# Designing a nanobody against Mediator subunit 26

The target was Mediator of RNA polymerase II transcription subunit 26, from Obtectomera.

Target sequence: MSNNAHELSNRLLNALDNNYNVVDMHTVNEIISVLERINITKELLETTRLGKHVNELRRKTTDPTLARRAKVLVKRWRDLVIPSVASPGHTGTMIN

Starting nanobody, numbered sequentially along its chain: QVQLVESGGGLVQAGDSLRLSCAASGRTSSIGAAAWFRQAPGKEREFVAAIRLSDGITYYADSVRGRFTISKDNAKNTVNLRMNSLKSEDTAIYYCAADGKAASEDSKFTWDYQYWGQGTQVTVSS

The two are predicted to dock like this:
């Protein structure tokens, strides 16, 4: 309950200004680290709009490490919601 | 707030054409993007087409490119989807969606859109 996706989304947005500029880098990095480790559901991605929020962060940040982490995370989430026709079962076998 | 109402759905035969309309009301001057999504039975809601309202640039899913056309009618405050050469796999509930942020080639996910209509059924029989 207390560490659900909605709370993570709210904490992330509170660390950003209205234009997605980073206000609190420590909190942003902490939240991104949590998002990298959890298996968020398609339903929670839709209701929290985390896909939009993290992609806007990726586009706005001047920190290249943060931008790369955000890009990877957004791609992972997009792959969850797009029906896969051209790549059945090959993803995720290279690393980890 | 913005409210969206779809119309124009129905039962047609494969090869037929159909035109959907999405009427917008409320604070529509703040809207920068409109889109159509669809949801077939037992499947997830998927992107069909989007339009950037400022200049009319359009984006399409590969499965509908060349057959479907999204357009806007500023006088009626509507966004339309003309569907040609319909196939049985086009059978779905079609949803109109909108957002304040302008559309781009990345604007093809449900989380890109804040406002949603109730949907209109399109059924394509063989």
């Amino acid at each position: 309950m207390s560490n659900n996706a909605h709370e993570l989304s709210n904490r992330l947005l509170n660390a950003l200004d209205n234009n997605y500029n980073v206000v609190d880098m420590h909190t942003v990095n902490e939240i991104i680290s949590v998002l990298e480790r959890i298996n968020i559901t398609k339903e929670l991605l839709e209701t929290t709009r985390l896909g939009k929020h993290v992609n806007e962060l990726r586009r706005k940040t001047t920190d290249p490490t943060l931008a790369r982490r955000a890009k990877v995370l957004v791609k992972r989430w997009r792959d969850l919601v797009i029906p896969s026709v051209a790549s059945p079962g090959h993803t995720g076998t290279m690393i980890n | 707030q913005v409210q969206l109402v779809e119309s124009g759905g129905g039962l047609v035969q494969a090869g037929d054409s159909l035109r959907l309309s999405c009427a917008a009301s409320g604070r529509t001057s703040s809207i920068g993007a409109a889109a159509w999504f669809r949801q077939a039975p037992g499947k997830e809601r998927e992107f069909v087409a989007a339009i950037r309202l400022s200049d009319g640039i359009t984006y399409y899913a590969d499965s509908v490119r060349g057959r479907f056309t999204i357009s806007k009618d500023n006088a009626k405050n509507t966004v339309n989807l003309r569907m040609n050469s319909l196939k049985s796999e086009d059978t779905a509930i079609y949803y109109c969606a909108a957002d304040g942020k302008a559309a781009s080639e990345d604007s093809k996910f449900t989380w890109d859109y804040q406002y949603w209509g109730q949907g209109t059924q399109v059924t394509v029989s063989s």

All structures and binding changes described here were predicted by computation, not measured.

## Trial 1: K101->F and F109->Y

Once K101->F and F109->Y were made in CDR3, the binder was predicted to grip the target more tightly than the starting design did. K101 had only grazed target K52 and E56, whereas F101 packed against both and against target Y20. Y109 lay on target R78, V81 and I82, just as F109 had. The new packing suggested that position 101 supplied the gain, though neither change was tested alone. Both were kept, and this design became the reference, the best so far and the basis for further changes.

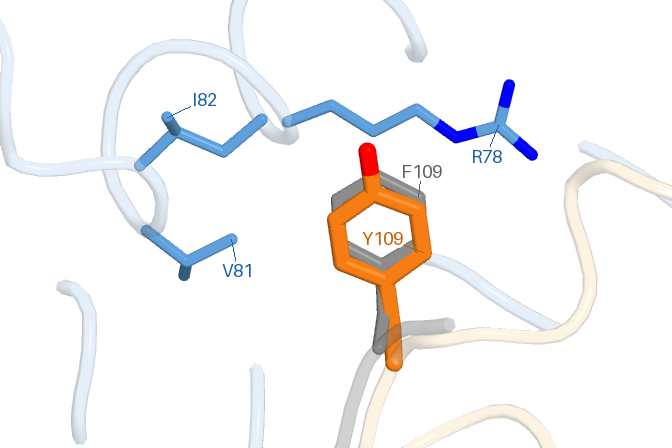
F109->Y beside target R78, V81 and I82, with the old side chain gray, the new one orange and target residues blue. Only one of the repeated predictions is pictured each time, with dashes for its possible hydrogen bonds; the description keeps to bonds found in a majority of the models.

## Trial 2: D99->H and F101->Q

The predicted affinity with D99->H and F101->Q, both in CDR3, trailed far behind that of the reference. D99 had formed salt bridges with target R49 and K52, and F101 had packed on target Y20, K52 and E56. The variant could not be placed reliably on the target, so its own contacts were unknown. Losing the negative charge, the hydrophobic ring or both could have been responsible.

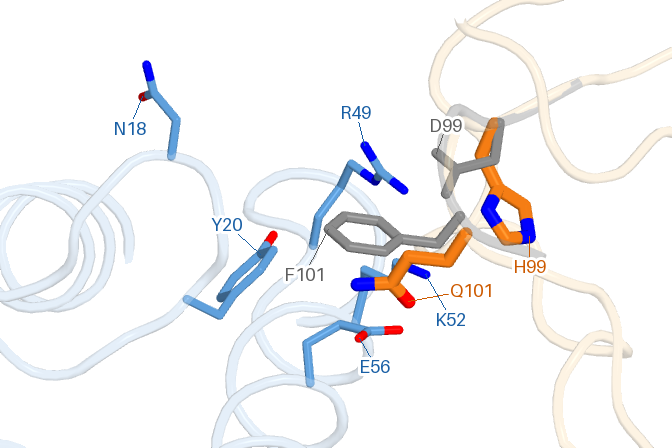
D99->H and F101->Q laid onto the earlier pose, near target Y20, R49, K52 and E56.

## Trial 3: W111->F

For W111->F in CDR3, the prediction was weaker binding than the reference. The tryptophan had packed against target L45, E46, G51, K52, W77, R78 and V81, and its backbone had hydrogen-bonded to target R49. No dependable pose emerged with phenylalanine. Since this was a lone change, the loss belonged to position 111, probably because the smaller ring could not cover so broad a patch. W111 stayed.

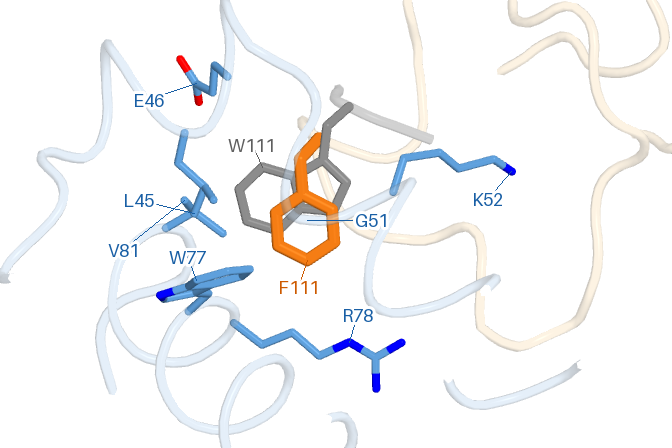
W111->F among target L45, E46, G51, K52, W77, R78 and V81.

## Trial 4: S104->L and Y109->R

In the calculations, the CDR3 changes S104->L and Y109->R seemed to diminish affinity greatly. Leucine could not make the side-chain hydrogen bond that serine might offer target R59, a residue S104 had bonded to in the reference. Arginine at 109 would bring positive charge to a ring's place on target R78, V81 and I82, where R78 might repel it. With no trustworthy pose, these explanations remained inferences.

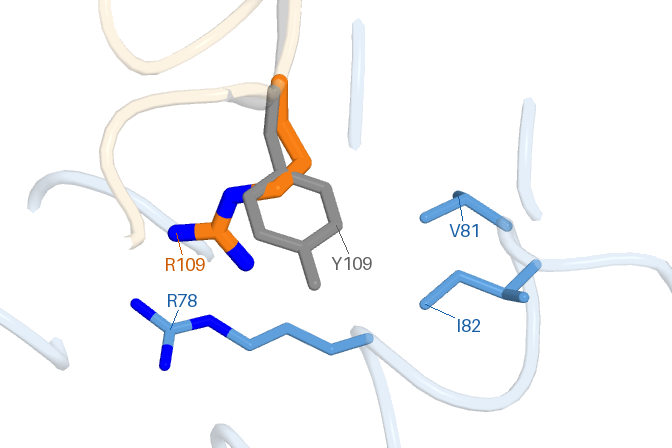
Y109->R overlaid on the earlier pose, beside target R78, V81 and I82.

## Trial 5: S104->P and Y113->D

Swapped into the reference's CDR3, S104->P and Y113->D severely impaired predicted binding. S104 had hydrogen-bonded to target R59, while Y113 had only brushed target R49. Proline restricts the backbone, and removing a tyrosine can unsettle a loop's own packing, so either might have reshaped CDR3. The variant's position on the target was too uncertain to tell.

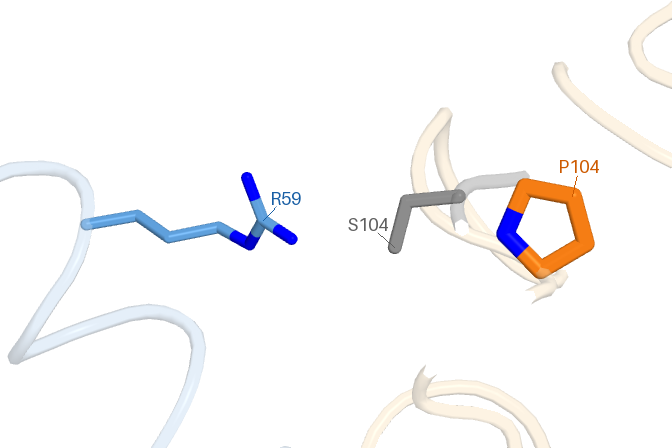
S104->P placed on the earlier pose, near target R59.

## Trial 6: Y109->M and Q114->V

With Y109->M and Q114->V in CDR3, the binder was expected to hold the target far more loosely than the reference did, and it had no reliable pose. Q114 had made only marginal contact with target R49, which left Y109 the likelier source of the loss. Methionine is hydrophobic but flexible, and may have been a poor substitute for a flat ring against target R78, V81 and I82.

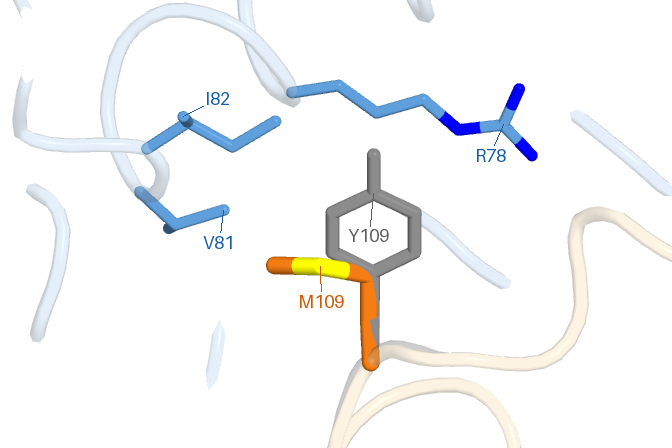
Y109->M set on the earlier pose, beside target R78, V81 and I82.

## Trial 7: G100->T and D106->E

The computed affinity conferred by G100->T and D106->E in CDR3 exceeded that of the reference. Position 100 made no lasting target contact before or after. D106 had packed against target R78 and formed a salt bridge with it. E106 kept that bridge, added others to target R58 and R59, and hydrogen-bonded to target N55. Glutamate's extra methylene probably carried the charge further into this arginine cluster, although T100 might have helped by stiffening the loop. Both changes entered the reference.

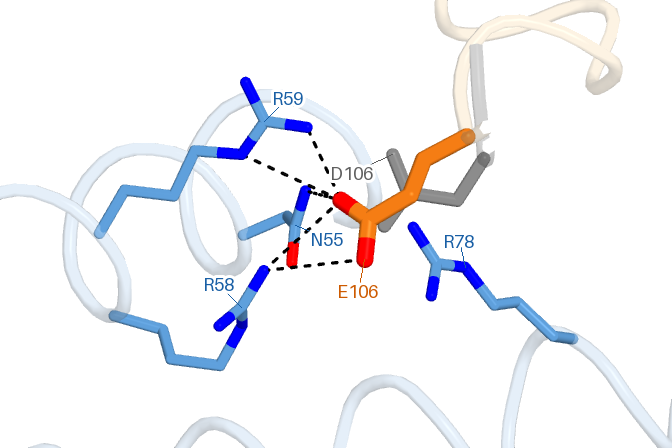
D106->E with target N55, R58, R59 and R78.

## Trial 8: D99->T and E106->G

For D99->T with E106->G, both in CDR3, the prediction was much weaker binding than the reference. The pair removed the carboxylate facing target R49 and K52 along with the one facing target N55, R58, R59 and R78. No credible pose was found. The result fitted a basic surface that needed acidic partners, without showing which acid mattered more.

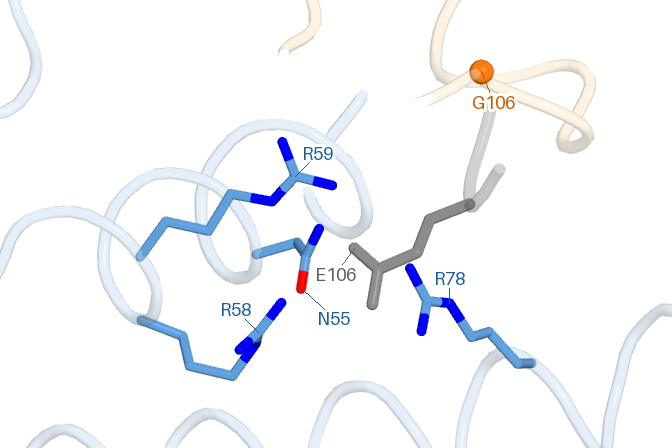
E106->G laid onto the earlier pose, facing target N55, R58, R59 and R78.

## Trial 9: D99->G and S104->G

The CDR3 changes D99->G and S104->G seemed to cut modelled affinity sharply, and the binder could not be placed with confidence. In the current reference, S104 no longer had a steady target contact, whereas D99 still paired with target R49 and K52. The missing salt bridges were the simplest explanation, though added glycines could also have made the loop too mobile.

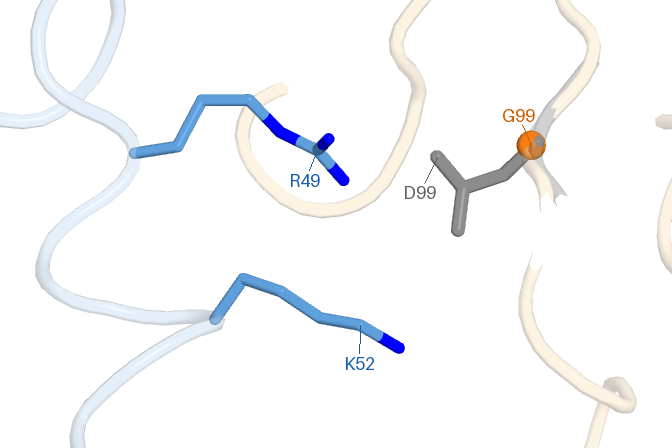
D99->G overlaid on the earlier pose, near target R49 and K52.

## Trial 10: Y109->K and D112->W

Introduced into CDR3, Y109->K and D112->W badly impaired predicted binding and left the pose unresolved. Lysine, like arginine earlier, replaced the ring on target R78, V81 and I82 with a positive chain. D112 had hydrogen-bonded to target R49 through its backbone. Tryptophan could in principle keep such a bond, but its bulk might have displaced the loop, and it removed a negative charge near a basic surface.

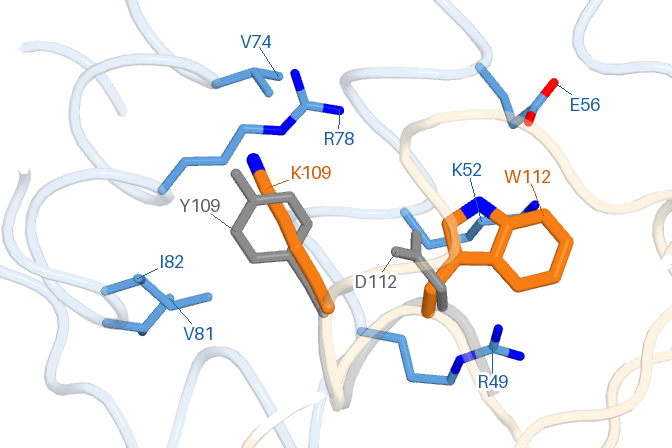
Y109->K and D112->W placed on the earlier pose, with target residues including R49, R78, V81 and I82.

## Trial 11: D99->N and D112->G

Once D99->N and D112->G were made in CDR3, the binder was predicted to grip far more loosely than the reference, with no convincing pose. Asparagine is close to aspartate in shape but cannot form salt bridges with target R49 and K52, which hinted that charge mattered at 99. However, glycine at 112 also removed an acid and might have loosened the backbone that bonded to target R49.

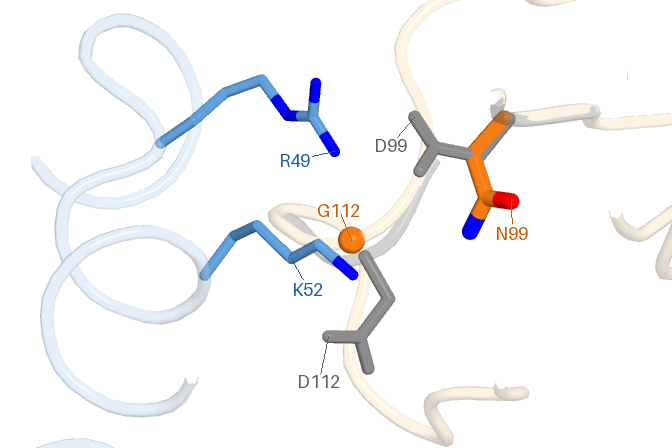
D99->N and D112->G set on the earlier pose, near target R49 and K52.

## Trial 12: D99->F and S104->D

With D99->F and S104->D in CDR3, computed affinity fell far short of the reference, and the pose was uncertain. Phenylalanine offered no charge to target R49 and K52. The new aspartate, at a position that had lacked steady target contact, preserved the loop's net charge without rescuing it. This suggested that an acid's location mattered, although D104 could have done harm of its own.

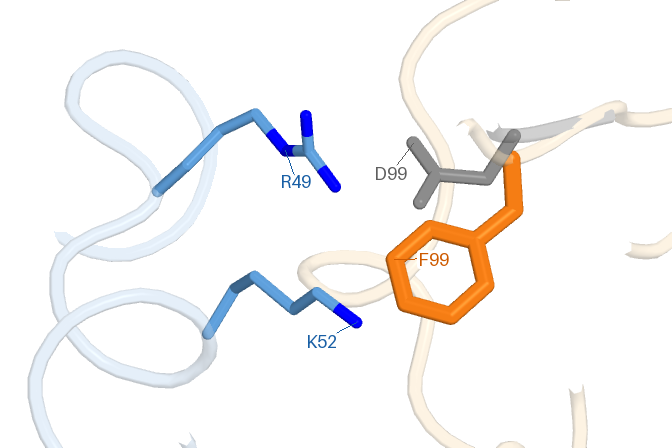
D99->F laid onto the earlier pose, beside target R49 and K52.

## Trial 13: T110->K

For T110->K in CDR3, the prediction was much stronger binding than the reference. Threonine had simply packed against target E46. Lysine kept that packing and added a salt bridge to it, while the binder's neighboring W111 gained packing on target R49. The gain belonged to this single change, most plausibly because a long, positive side chain complemented an acidic spot on a largely basic site. K110 joined the reference.

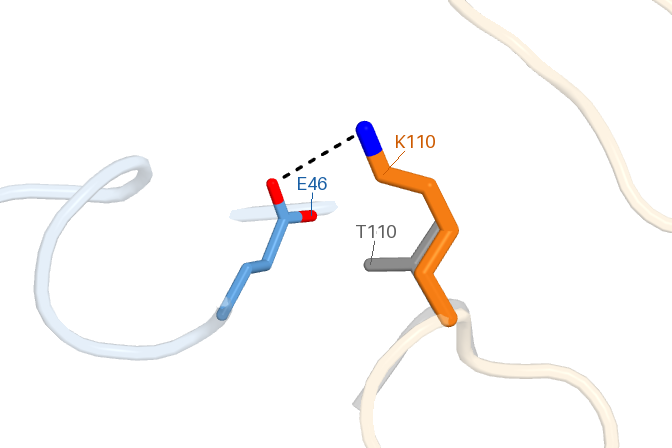
T110->K beside target E46.

## Trial 14: G32->K and S107->N

G32->K in CDR1 and S107->N in CDR3 seemed to leave predicted affinity about where it was. Neither position made a sustained target contact with its old or new residue. Unlike K110, the added lysine found no steady partner on the target. Neither change was kept.

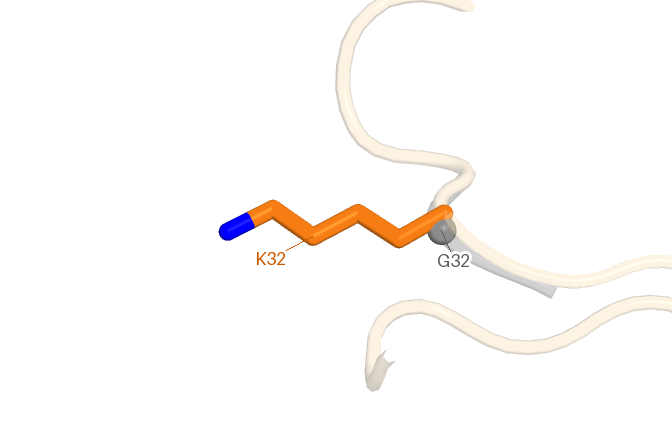
G32->K, with no target residue close enough to be drawn.

## Trial 15: E106->D and K110->T

Swapped into the reference, the CDR3 reversions E106->D and K110->T greatly impaired modelled binding. D106 kept salt bridges to target R58 and R78 and packed on R78, but lacked glutamate's hydrogen bond to target N55. T110 hydrogen-bonded to target E46 in place of lysine's packing and salt bridge. Given trial 13, losing lysine could explain much of the drop, so the cost of the shorter acid remained unclear.

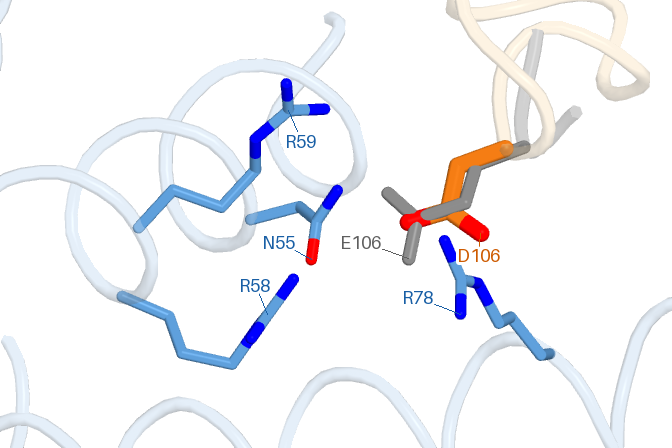
E106->D with target N55, R58, R59 and R78.

## Trial 16: A103->V

With A103->V in CDR3, the binder was expected to hold the target far more loosely than the reference did. Neither alanine nor valine touched the target consistently, so the contacts did not explain the loss. The branched side chain may have disturbed the loop's shape. A103 stayed.

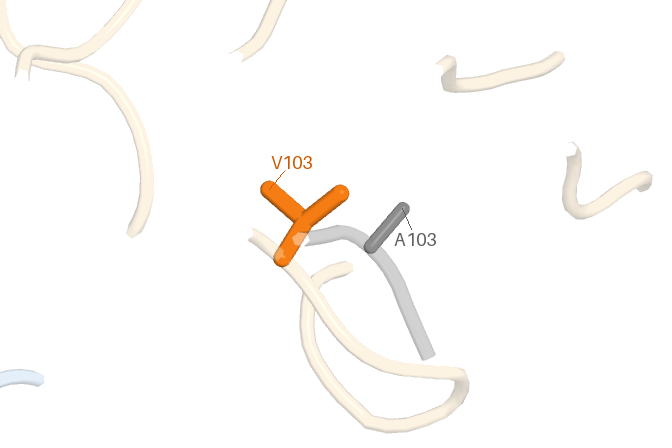
A103->V, with no target residue near enough to be shown.

## Trial 17: F101->G and Y109->L

The affinity predicted with F101->G and Y109->L in CDR3 was far below that of the reference, and no reliable pose was obtained. Glycine removed the ring that had packed on target Y20 and K52. Leucine kept a hydrophobic group for target R78, V81 and I82, but lacked a flat face. Either substitution could have cost important packing.

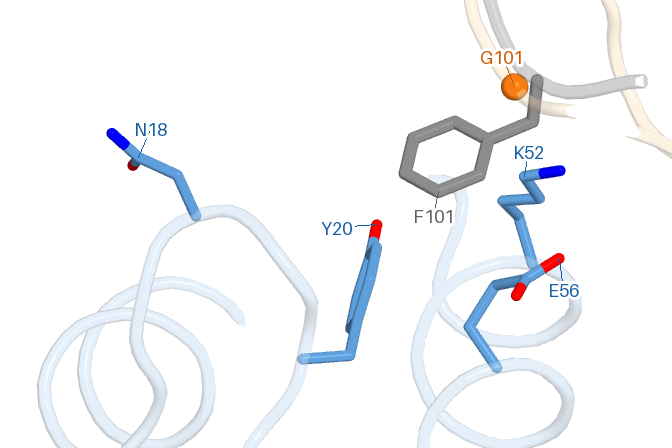
F101->G overlaid on the earlier pose, near target N18, Y20, K52 and E56.

## Trial 18: D99->N and Y109->W

For D99->N with Y109->W in CDR3, the prediction was much weaker binding than the reference, without a dependable pose. Asparagine again removed the charge paired with target R49 and K52. Tryptophan might have been too large for the site on target R78, V81 and I82, but every variant lacking D99 had fared badly, so its own effect could not be judged.

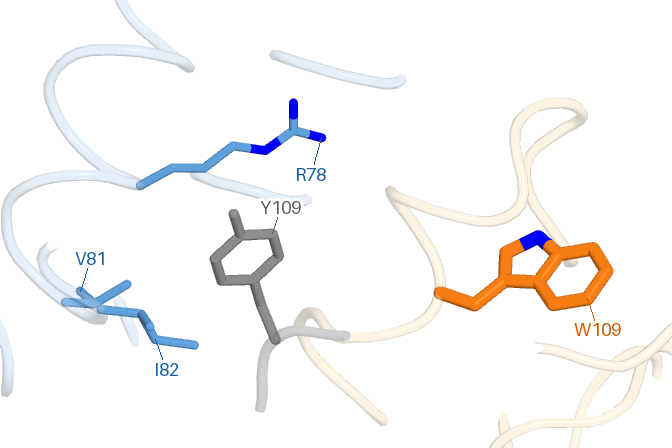
Y109->W placed on the earlier pose, beside target R78, V81 and I82.

## The resulting design

The best design came from trial 13 and carried G100->T, K101->F, D106->E, F109->Y and T110->K. It was predicted to bind far better than the starting nanobody, with moderate confidence in its modelled interface.

Final sequence: QVQLVESGGGLVQAGDSLRLSCAASGRTSSIGAAAWFRQAPGKEREFVAAIRLSDGITYYADSVRGRFTISKDNAKNTVNLRMNSLKSEDTAIYYCAADTFAASEESKYKWDYQYWGQGTQVTVSS

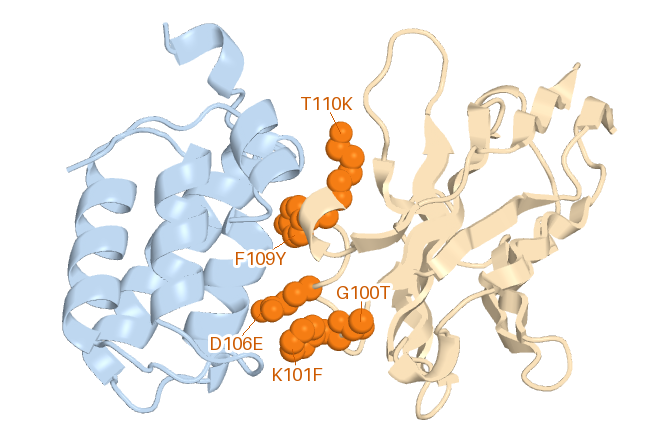
The whole final complex, with the target pale blue, the binder pale orange and side chains differing from the start as orange spheres.

## What this target wanted from a binder

The predictions favored a CDR3 that combined aromatic packing with well-placed charges. Binder W111 covered target L45, R49, G51, K52, W77, R78 and V81, and phenylalanine did not replace it adequately. Binder F101 packed on target Y20 and K52, while tyrosine or phenylalanine at 109 suited target R78, V81 and I82.

Acids were favored at binder 99, facing target R49 and K52, and at 106, where glutamate reached target N55, R58 and R78. Lysine at binder 110, paired with target E46, gave the clearest predicted gain. The backbones of binder W111 and D112 bonded to target R49, and the binder's framework E44 formed a salt bridge with target K42.

The predictions argued against shrinking W111 or putting valine at binder 103. They also disfavored removing the acids at 99, 106 or 112, losing the ring at 101, or putting a positive or aliphatic side chain at 109, though these warnings rested on paired changes and were less certain.